User: The target is an Hpt domain-containing protein from Flavobacterium sp.: MAINYNLAKVFALADGDTDFVLKIARIFVEDVPKDLKELEKAIKQKKYEEAFLFAHKIKPSLELFGMLITHDDIILIESWAQLKGKRKEIAATFDSIKIQIGKAIKEIKKDYSIQ

The starting binder is a nanobody: EVQLVESGGGLVQPGGSLRLSCAASGRTYILKQMAWFRQAPGQEREFVAGIIITFGIKLYADSVRGRFTNSRDNSKNTLYLQMNSLRAEDTAVYYCAATPSYVSVKKIDDDKFDYWGQGTLVTVSS

Co-folded model of the target and the binder:
Amino acid sequence: MAINYNLAKVFALADGDTDFVLKIARIFVEDVPKDLKELEKAIKQKKYEEAFLFAHKIKPSLELFGMLITHDDIILIESWAQLKGKRKEIAATFDSIKIQIGKAIKEIKKDYSIQ
Amino acid sequence: EVQLVESGGGLVQPGGSLRLSCAASGRTYILKQMAWFRQAPGQEREFVAGIIITFGIKLYADSVRGRFTNSRDNSKNTLYLQMNSLRAEDTAVYYCAATPSYVSVKKIDDDKFDYWGQGTLVTVSS
Repeated sequence: MAINYNLAKVFALADGDTDFVLKIARIFVEDVPKDLKELEKAIKQKKYEEAFLFAHKIKPSLELFGMLITHDDIILIESWAQLKGKRKEIAATFDSIKIQIGKAIKEIKKDYSIQ
Repeated sequence: EVQLVESGGGLVQPGGSLRLSCAASGRTYILKQMAWFRQAPGQEREFVAGIIITFGIKLYADSVRGRFTNSRDNSKNTLYLQMNSLRAEDTAVYYCAATPSYVSVKKIDDDKFDYWGQGTLVTVSS
């Protein structure tokens, strides 16, 4: 069982369709890093609406993949964007999200033989 | 606290096309899946097309595959159904439905959906 993600919800959705599970895993690996890059860029530029948008877009993917701590951290990014916070207030939180997503992606690629 | 409003139904000839819209409002952020169902007179309500919101994964009943196209505009919280090559048997009231739960892609039953629109009538007739 993977340490940094959990596909129980994806397995329930797929209902025995292993090709569907692989499809979902590939989408996560491909799309979430792109959204995370846009989020990082928006935080650095203090583009609060964009930061909220990308954090909000990533959030359900984290919940679906059972990444509960990372999901809680992304909520902090949403709140920071709404309150128009200072970059130094959120930098450690964003770095944690980036590390946790990176670890999950590495495990998913290994577990599902994705390049 | 989710409201769904369908529109775009009407009378169309066989072989024609219609586009249905479903506008979602309220607590739409809780939604995991949306779907179109239809009910012809004297028949049970049946699944037509659906979408898994997180990644926009589209699902279709075998009877409509290749003729109907499901899509969603996230910025407007609106689900669309493009219906092409319409047939008499497509005549039904079409309902938009949504759920905060994940529903199996192999068994998409109407009792799994919590929120429903009022329906929009599609009539396919000469």

With each chain numbered sequentially, how does it sit?

Reply: In CDR2, I52, T54, F55 and I57 cover a mostly hydrophobic helical surface, including target L13, F20, I24, I27 and L64. In CDR3, Y102 and V105 pack against target L13, while S104 and K106 meet the target's loop residues D15 and D17. All structures and binding outcomes here are predicted, not measured. Each candidate puts substitutions into the best nanobody so far, the reference.

User: With K32H and S104K, does the binder become less sticky?

Reply: Yes, it is predicted to be less sticky. In CDR1, H32 settles against target P60, but K104 gives up serine's hydrogen bond to target D15 and only grazes A12 and L13. Binder F55 also loses some packing. A charge opposite to aspartate's evidently does not guarantee a salt bridge.

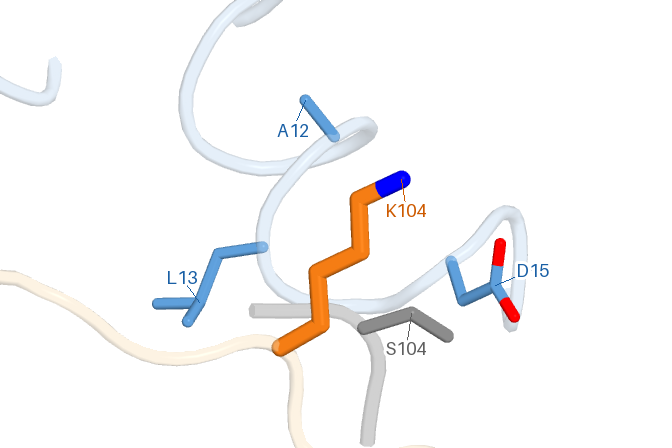
S104K near target A12, L13 and D15, with the old side chain gray, the new one orange and target residues blue. In every panel, a dashed line is a polar contact in that particular model; a bond that most other predictions lack is treated as absent in the text.

User: Do I57L and K106S cost us anything in binding?

Reply: Yes, the prediction is a loss. L57 keeps isoleucine's partners, target F20, I24 and I27. S106 leaves target D17 and hydrogen-bonds to D15. Removing a positive charge beside two aspartates may hurt, as may the reduced packing of binder T54 and F55.

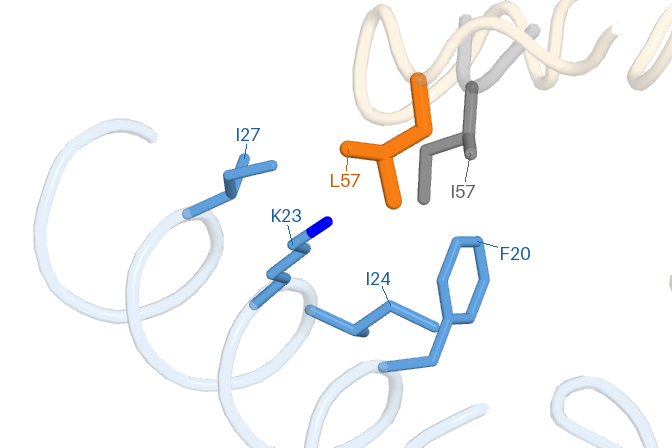
I57L with target F20, K23, I24 and I27.

User: Would the Y29E and F55E candidate bind less well than the reference?

Reply: Yes, far less well in the model, which cannot place it reliably. Y29 has no stable contact in the reference, but F55 lies against target I24, I27, F28, S61 and F65. Burying a carboxylate on that greasy surface is the likelier problem.

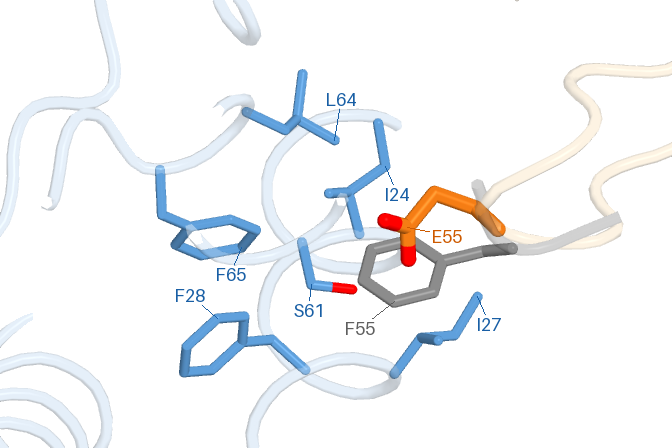
F55E with target I24, I27, F28, S61, L64 and F65.

User: Which way do I52L and Y102F shift affinity?

Reply: Upward, by prediction, so this becomes the reference. L52 keeps target L13 but not F20. F102 gives up tyrosine's hydrogen bond to target E63, retains L13 and L64, and adds P60. Binder Y29 now rests on target F52, L53 and H56, although T54 and F55 shed some contacts. The new packing may outweigh the losses, but neither substitution can be credited alone.

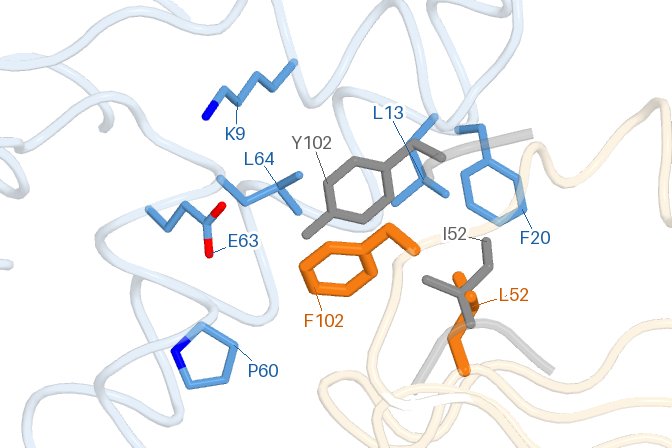
Y102F and I52L with target K9, L13, F20, P60, E63 and L64.

User: After I30N and F55S, does the binder attach better?

Reply: No, it is expected to attach far less well, and no dependable pose emerges. I30 only brushes target H56, whereas F55 covers target I24, I27 and L64. Serine is probably too small and polar to replace that ring.

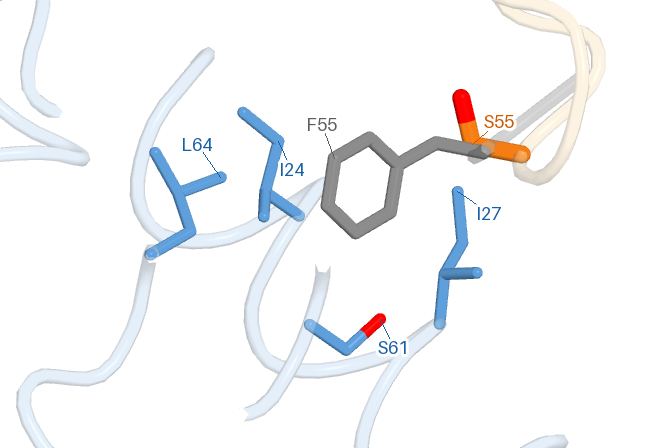
F55S, laid onto the reference pose, with target I24, I27, S61 and L64.

User: Should I expect Y29Q and F102A to boost binding?

Reply: No, expect a steep decline, with the binder's placement uncertain. Two rings go at once: Y29 from target F52, L53 and H56, and F102 from target L13, P60 and L64. Glutamine and alanine presumably cannot supply the same broad nonpolar surface.

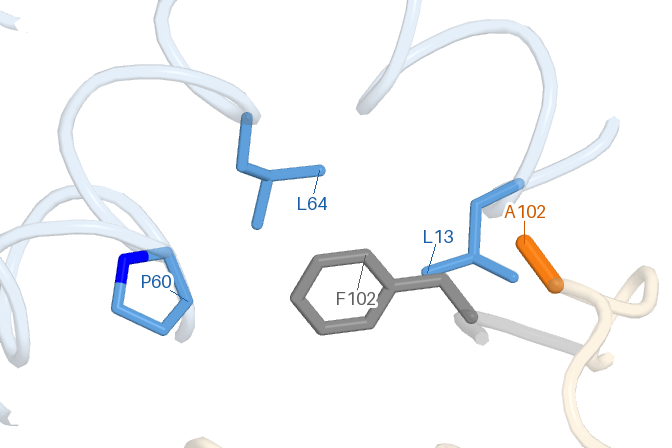
F102A with target L13, P60 and L64.

User: Do L52A and S104T make the binder less sticky?

Reply: Yes, much less in the prediction, which finds no convincing pose. Alanine may be too short to reach target L13 as L52 does. S104 only skims target L13 and D15 in this reference, and threonine's branch could crowd that spot, but the two effects cannot be separated.

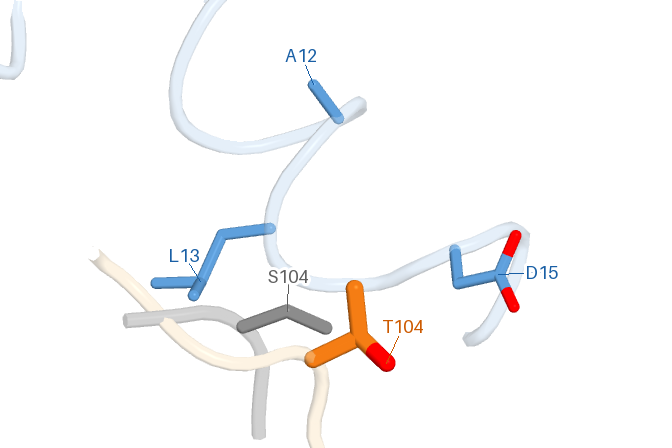
S104T with target A12, L13 and D15.

User: Is there a binding cost to F55L and L59I?

Reply: Yes, a large predicted one. Of phenylalanine's partners, target I24, I27 and L64, L55 keeps only I27. In the same loop, I59 loses leucine's contact with target F20. A new salt bridge from binder K32 to target E63 does not compensate. Staying hydrophobic seems insufficient when reach and shape change.

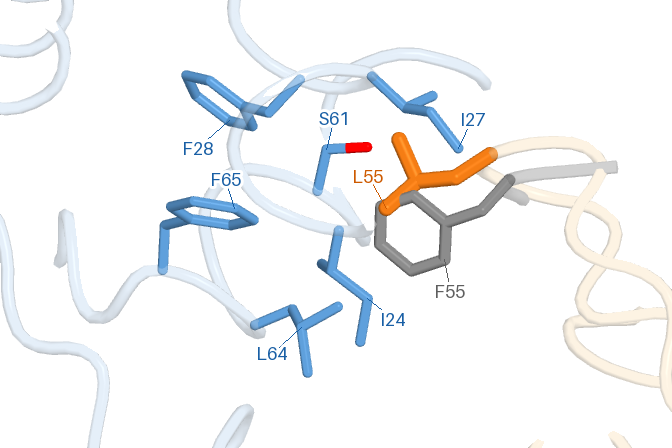
F55L with target I24, I27, F28, S61, L64 and F65.

User: Would I30V with S104N bind less well than the reference?

Reply: No, it is predicted to bind better and becomes the reference, keeping L52 and F102. V30, like isoleucine, hardly meets target H56. Where serine only skimmed the surface, N104 hydrogen-bonds to target D15 and the backbone of A12, and binder K107 gains a salt bridge to D15. The amide's ability to link two partners is the likelier explanation, though it is not tested alone.

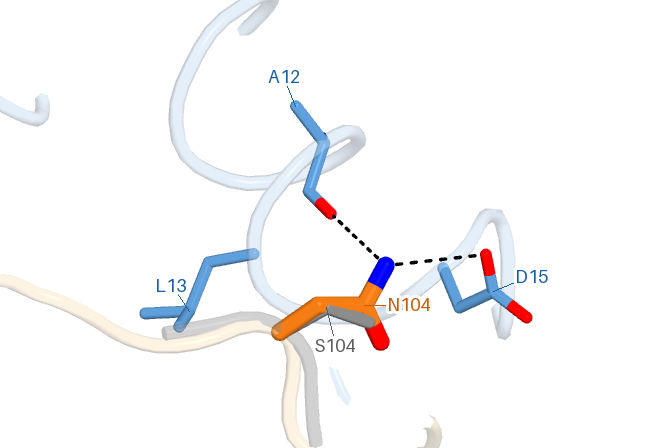
S104N with target A12, L13 and D15.

User: In which direction do V30S and F55Y move affinity?

Reply: Neither; computed affinity is about the same, and the reference stays. S30 remains marginal beside target H56. Y55 preserves the packing on target I24, I27 and L64 and adds a hydrogen bond to S61. The ring appears to matter more than that extra bond.

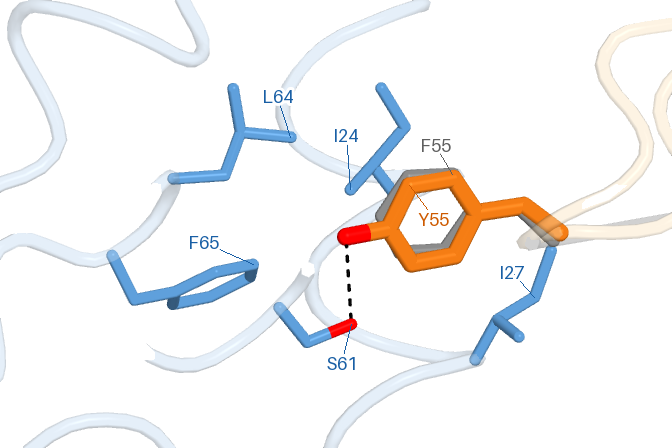
F55Y with target I24, I27, S61, L64 and F65.

User: Does the binder attach better after L52I and N104S?

Reply: No, modelled attachment is far weaker. Both restore starting residues. I52 touches target L13 and F20, as L52 does in this reference, but S104 loses both of asparagine's hydrogen bonds. The salt bridges from binder K106 to target D17 and K107 to D15 also vanish, suggesting that N104 helps organize this polar network.

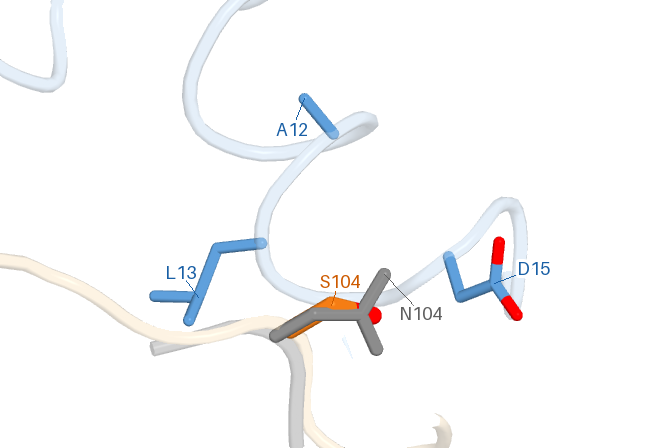
N104S with target A12, L13 and D15.

User: Should I expect a boost from Y29F and K106L?

Reply: No, expect a large drop. F29 stays on target H56, adding a backbone hydrogen bond, but loses target F52 and L53. L106 still touches target D15 but cannot form lysine's salt bridge to D17. Either loss could contribute.

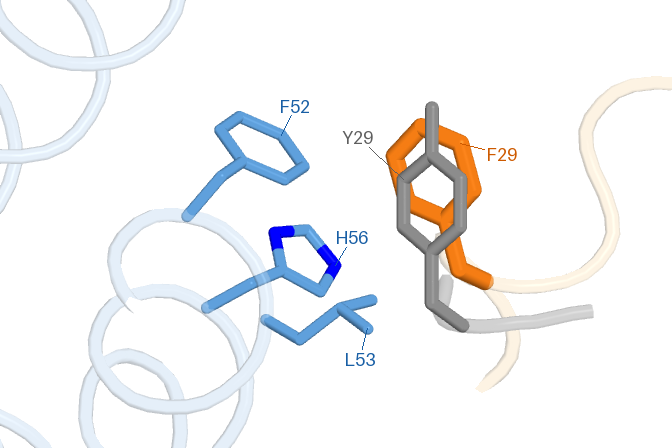
Y29F with target F52, L53 and H56.

User: With K32L and K58P, is the binder less sticky?

Reply: No, it is predicted to be stickier, and both substitutions join the reference. L32 packs against target P60 just as lysine does, and position 58 has no lasting target contact either way. The contacts do not explain the gain. Leucine may suit the nonpolar proline ring better, or P58 may stiffen CDR2.

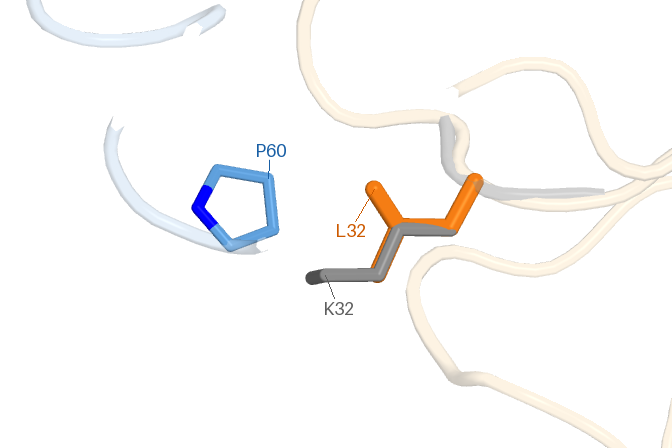
K32L with target P60.

User: Do L52K and F102P cost any binding?

Reply: Yes, a great deal by prediction, leaving no trustworthy pose. Lysine brings a charge to where L52 meets target L13 and F20. Proline removes the ring lying on target L13, P60 and L64, and may distort CDR3.

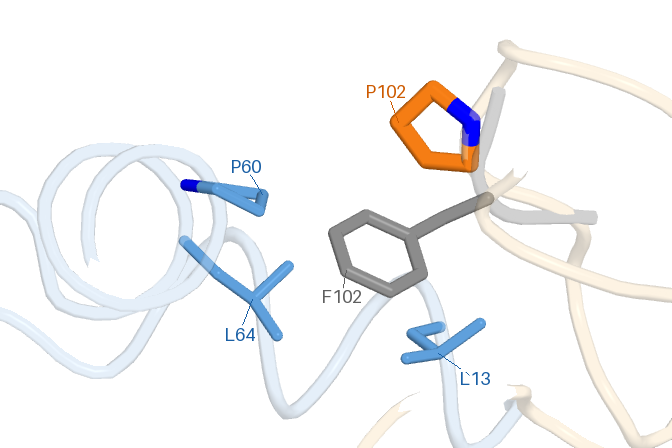
F102P, laid onto the reference pose, with target L13, P60 and L64.

User: Would Y29F with F102Y bind less well than the reference?

Reply: Yes, far less well in the model, with no reliable placement. A hydroxyl leaves the ring beside target F52, L53 and H56, and another joins the ring beside L13, P60 and L64. The starting design accommodates Y102, so tyrosine is not excluded there. Y29F appears in two sharply weaker candidates, making it a suspect, though never in isolation.

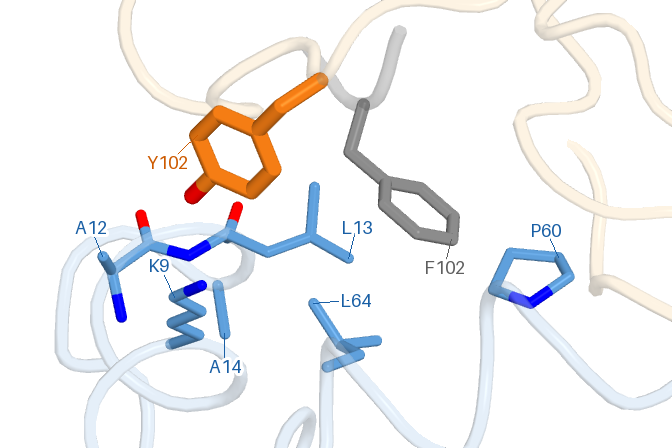
F102Y, laid onto the reference pose, with target K9, A12, L13, A14, P60 and L64.

User: Which way does affinity go with L52F and F102W?

Reply: Downward, by prediction. The binder's F52 keeps target L13 and F20, and W102 keeps target L13, P60 and L64. However, binder F55 loses target F65, V105 loses its packing on L13, and K106 loses its salt bridge to D17. The bulkier rings may push their neighbors out of place.

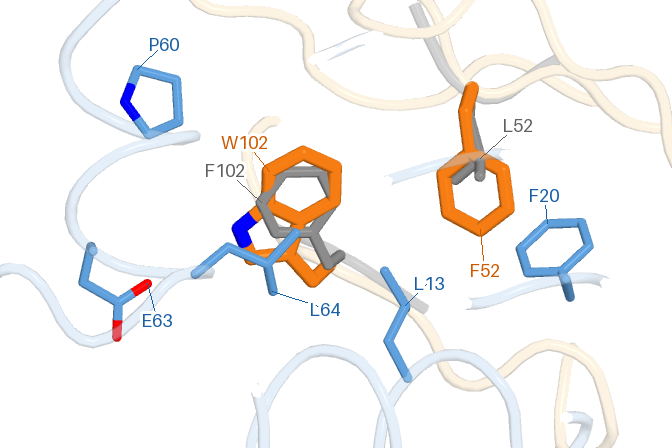
F102W and L52F with target L13, F20, P60, E63 and L64.

User: Which design comes out best overall?

Reply: The one carrying I30V, K32L, I52L, K58P, Y102F and S104N. Its interface is confidently modelled, and it is predicted to bind far better than the start.

Its sequence is: EVQLVESGGGLVQPGGSLRLSCAASGRTYVLLQMAWFRQAPGQEREFVAGILITFGIPLYADSVRGRFTNSRDNSKNTLYLQMNSLRAEDTAVYYCAATPSFVNVKKIDDDKFDYWGQGTLVTVSS

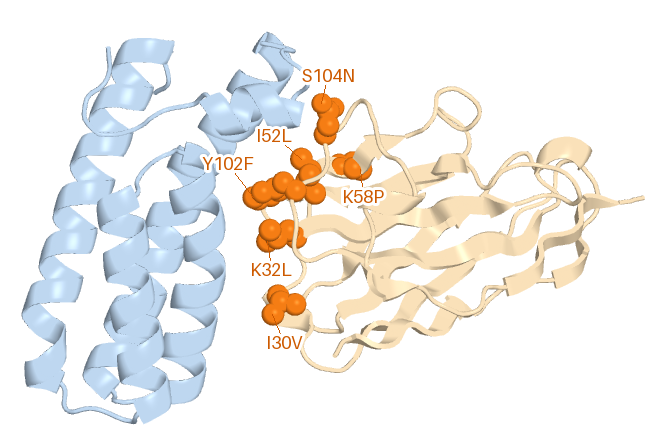
The final complex, with the target pale blue, the binder pale orange and side chains that differ from the start as orange spheres.

User: What does this target want from a binder?

Reply: The predictions favor well-fitted hydrophobic side chains on its helices, though paired substitutions make each preference an inference. Binder position 55 suits phenylalanine or tyrosine over target I24, I27 and L64. F102 covers target L13, P60 and L64, and Y29 covers target F52, L53 and H56. Binder L52, I57, L59 and V105 surround target F20, with V105 also making a backbone hydrogen bond to L13, while L32 sits on target P60.

At the acidic loop, the predictions favor polar partners: binder N104 linking target A12 and D15, with K106 and K107 pairing with D17 and D15. Binder position 30 seems more permissive.

They argue against charged or small residues at binder positions 52 and 55, dropping the ring at 55 or 102, enlarging 52 and 102 together, and replacing Y29, N104 or K106.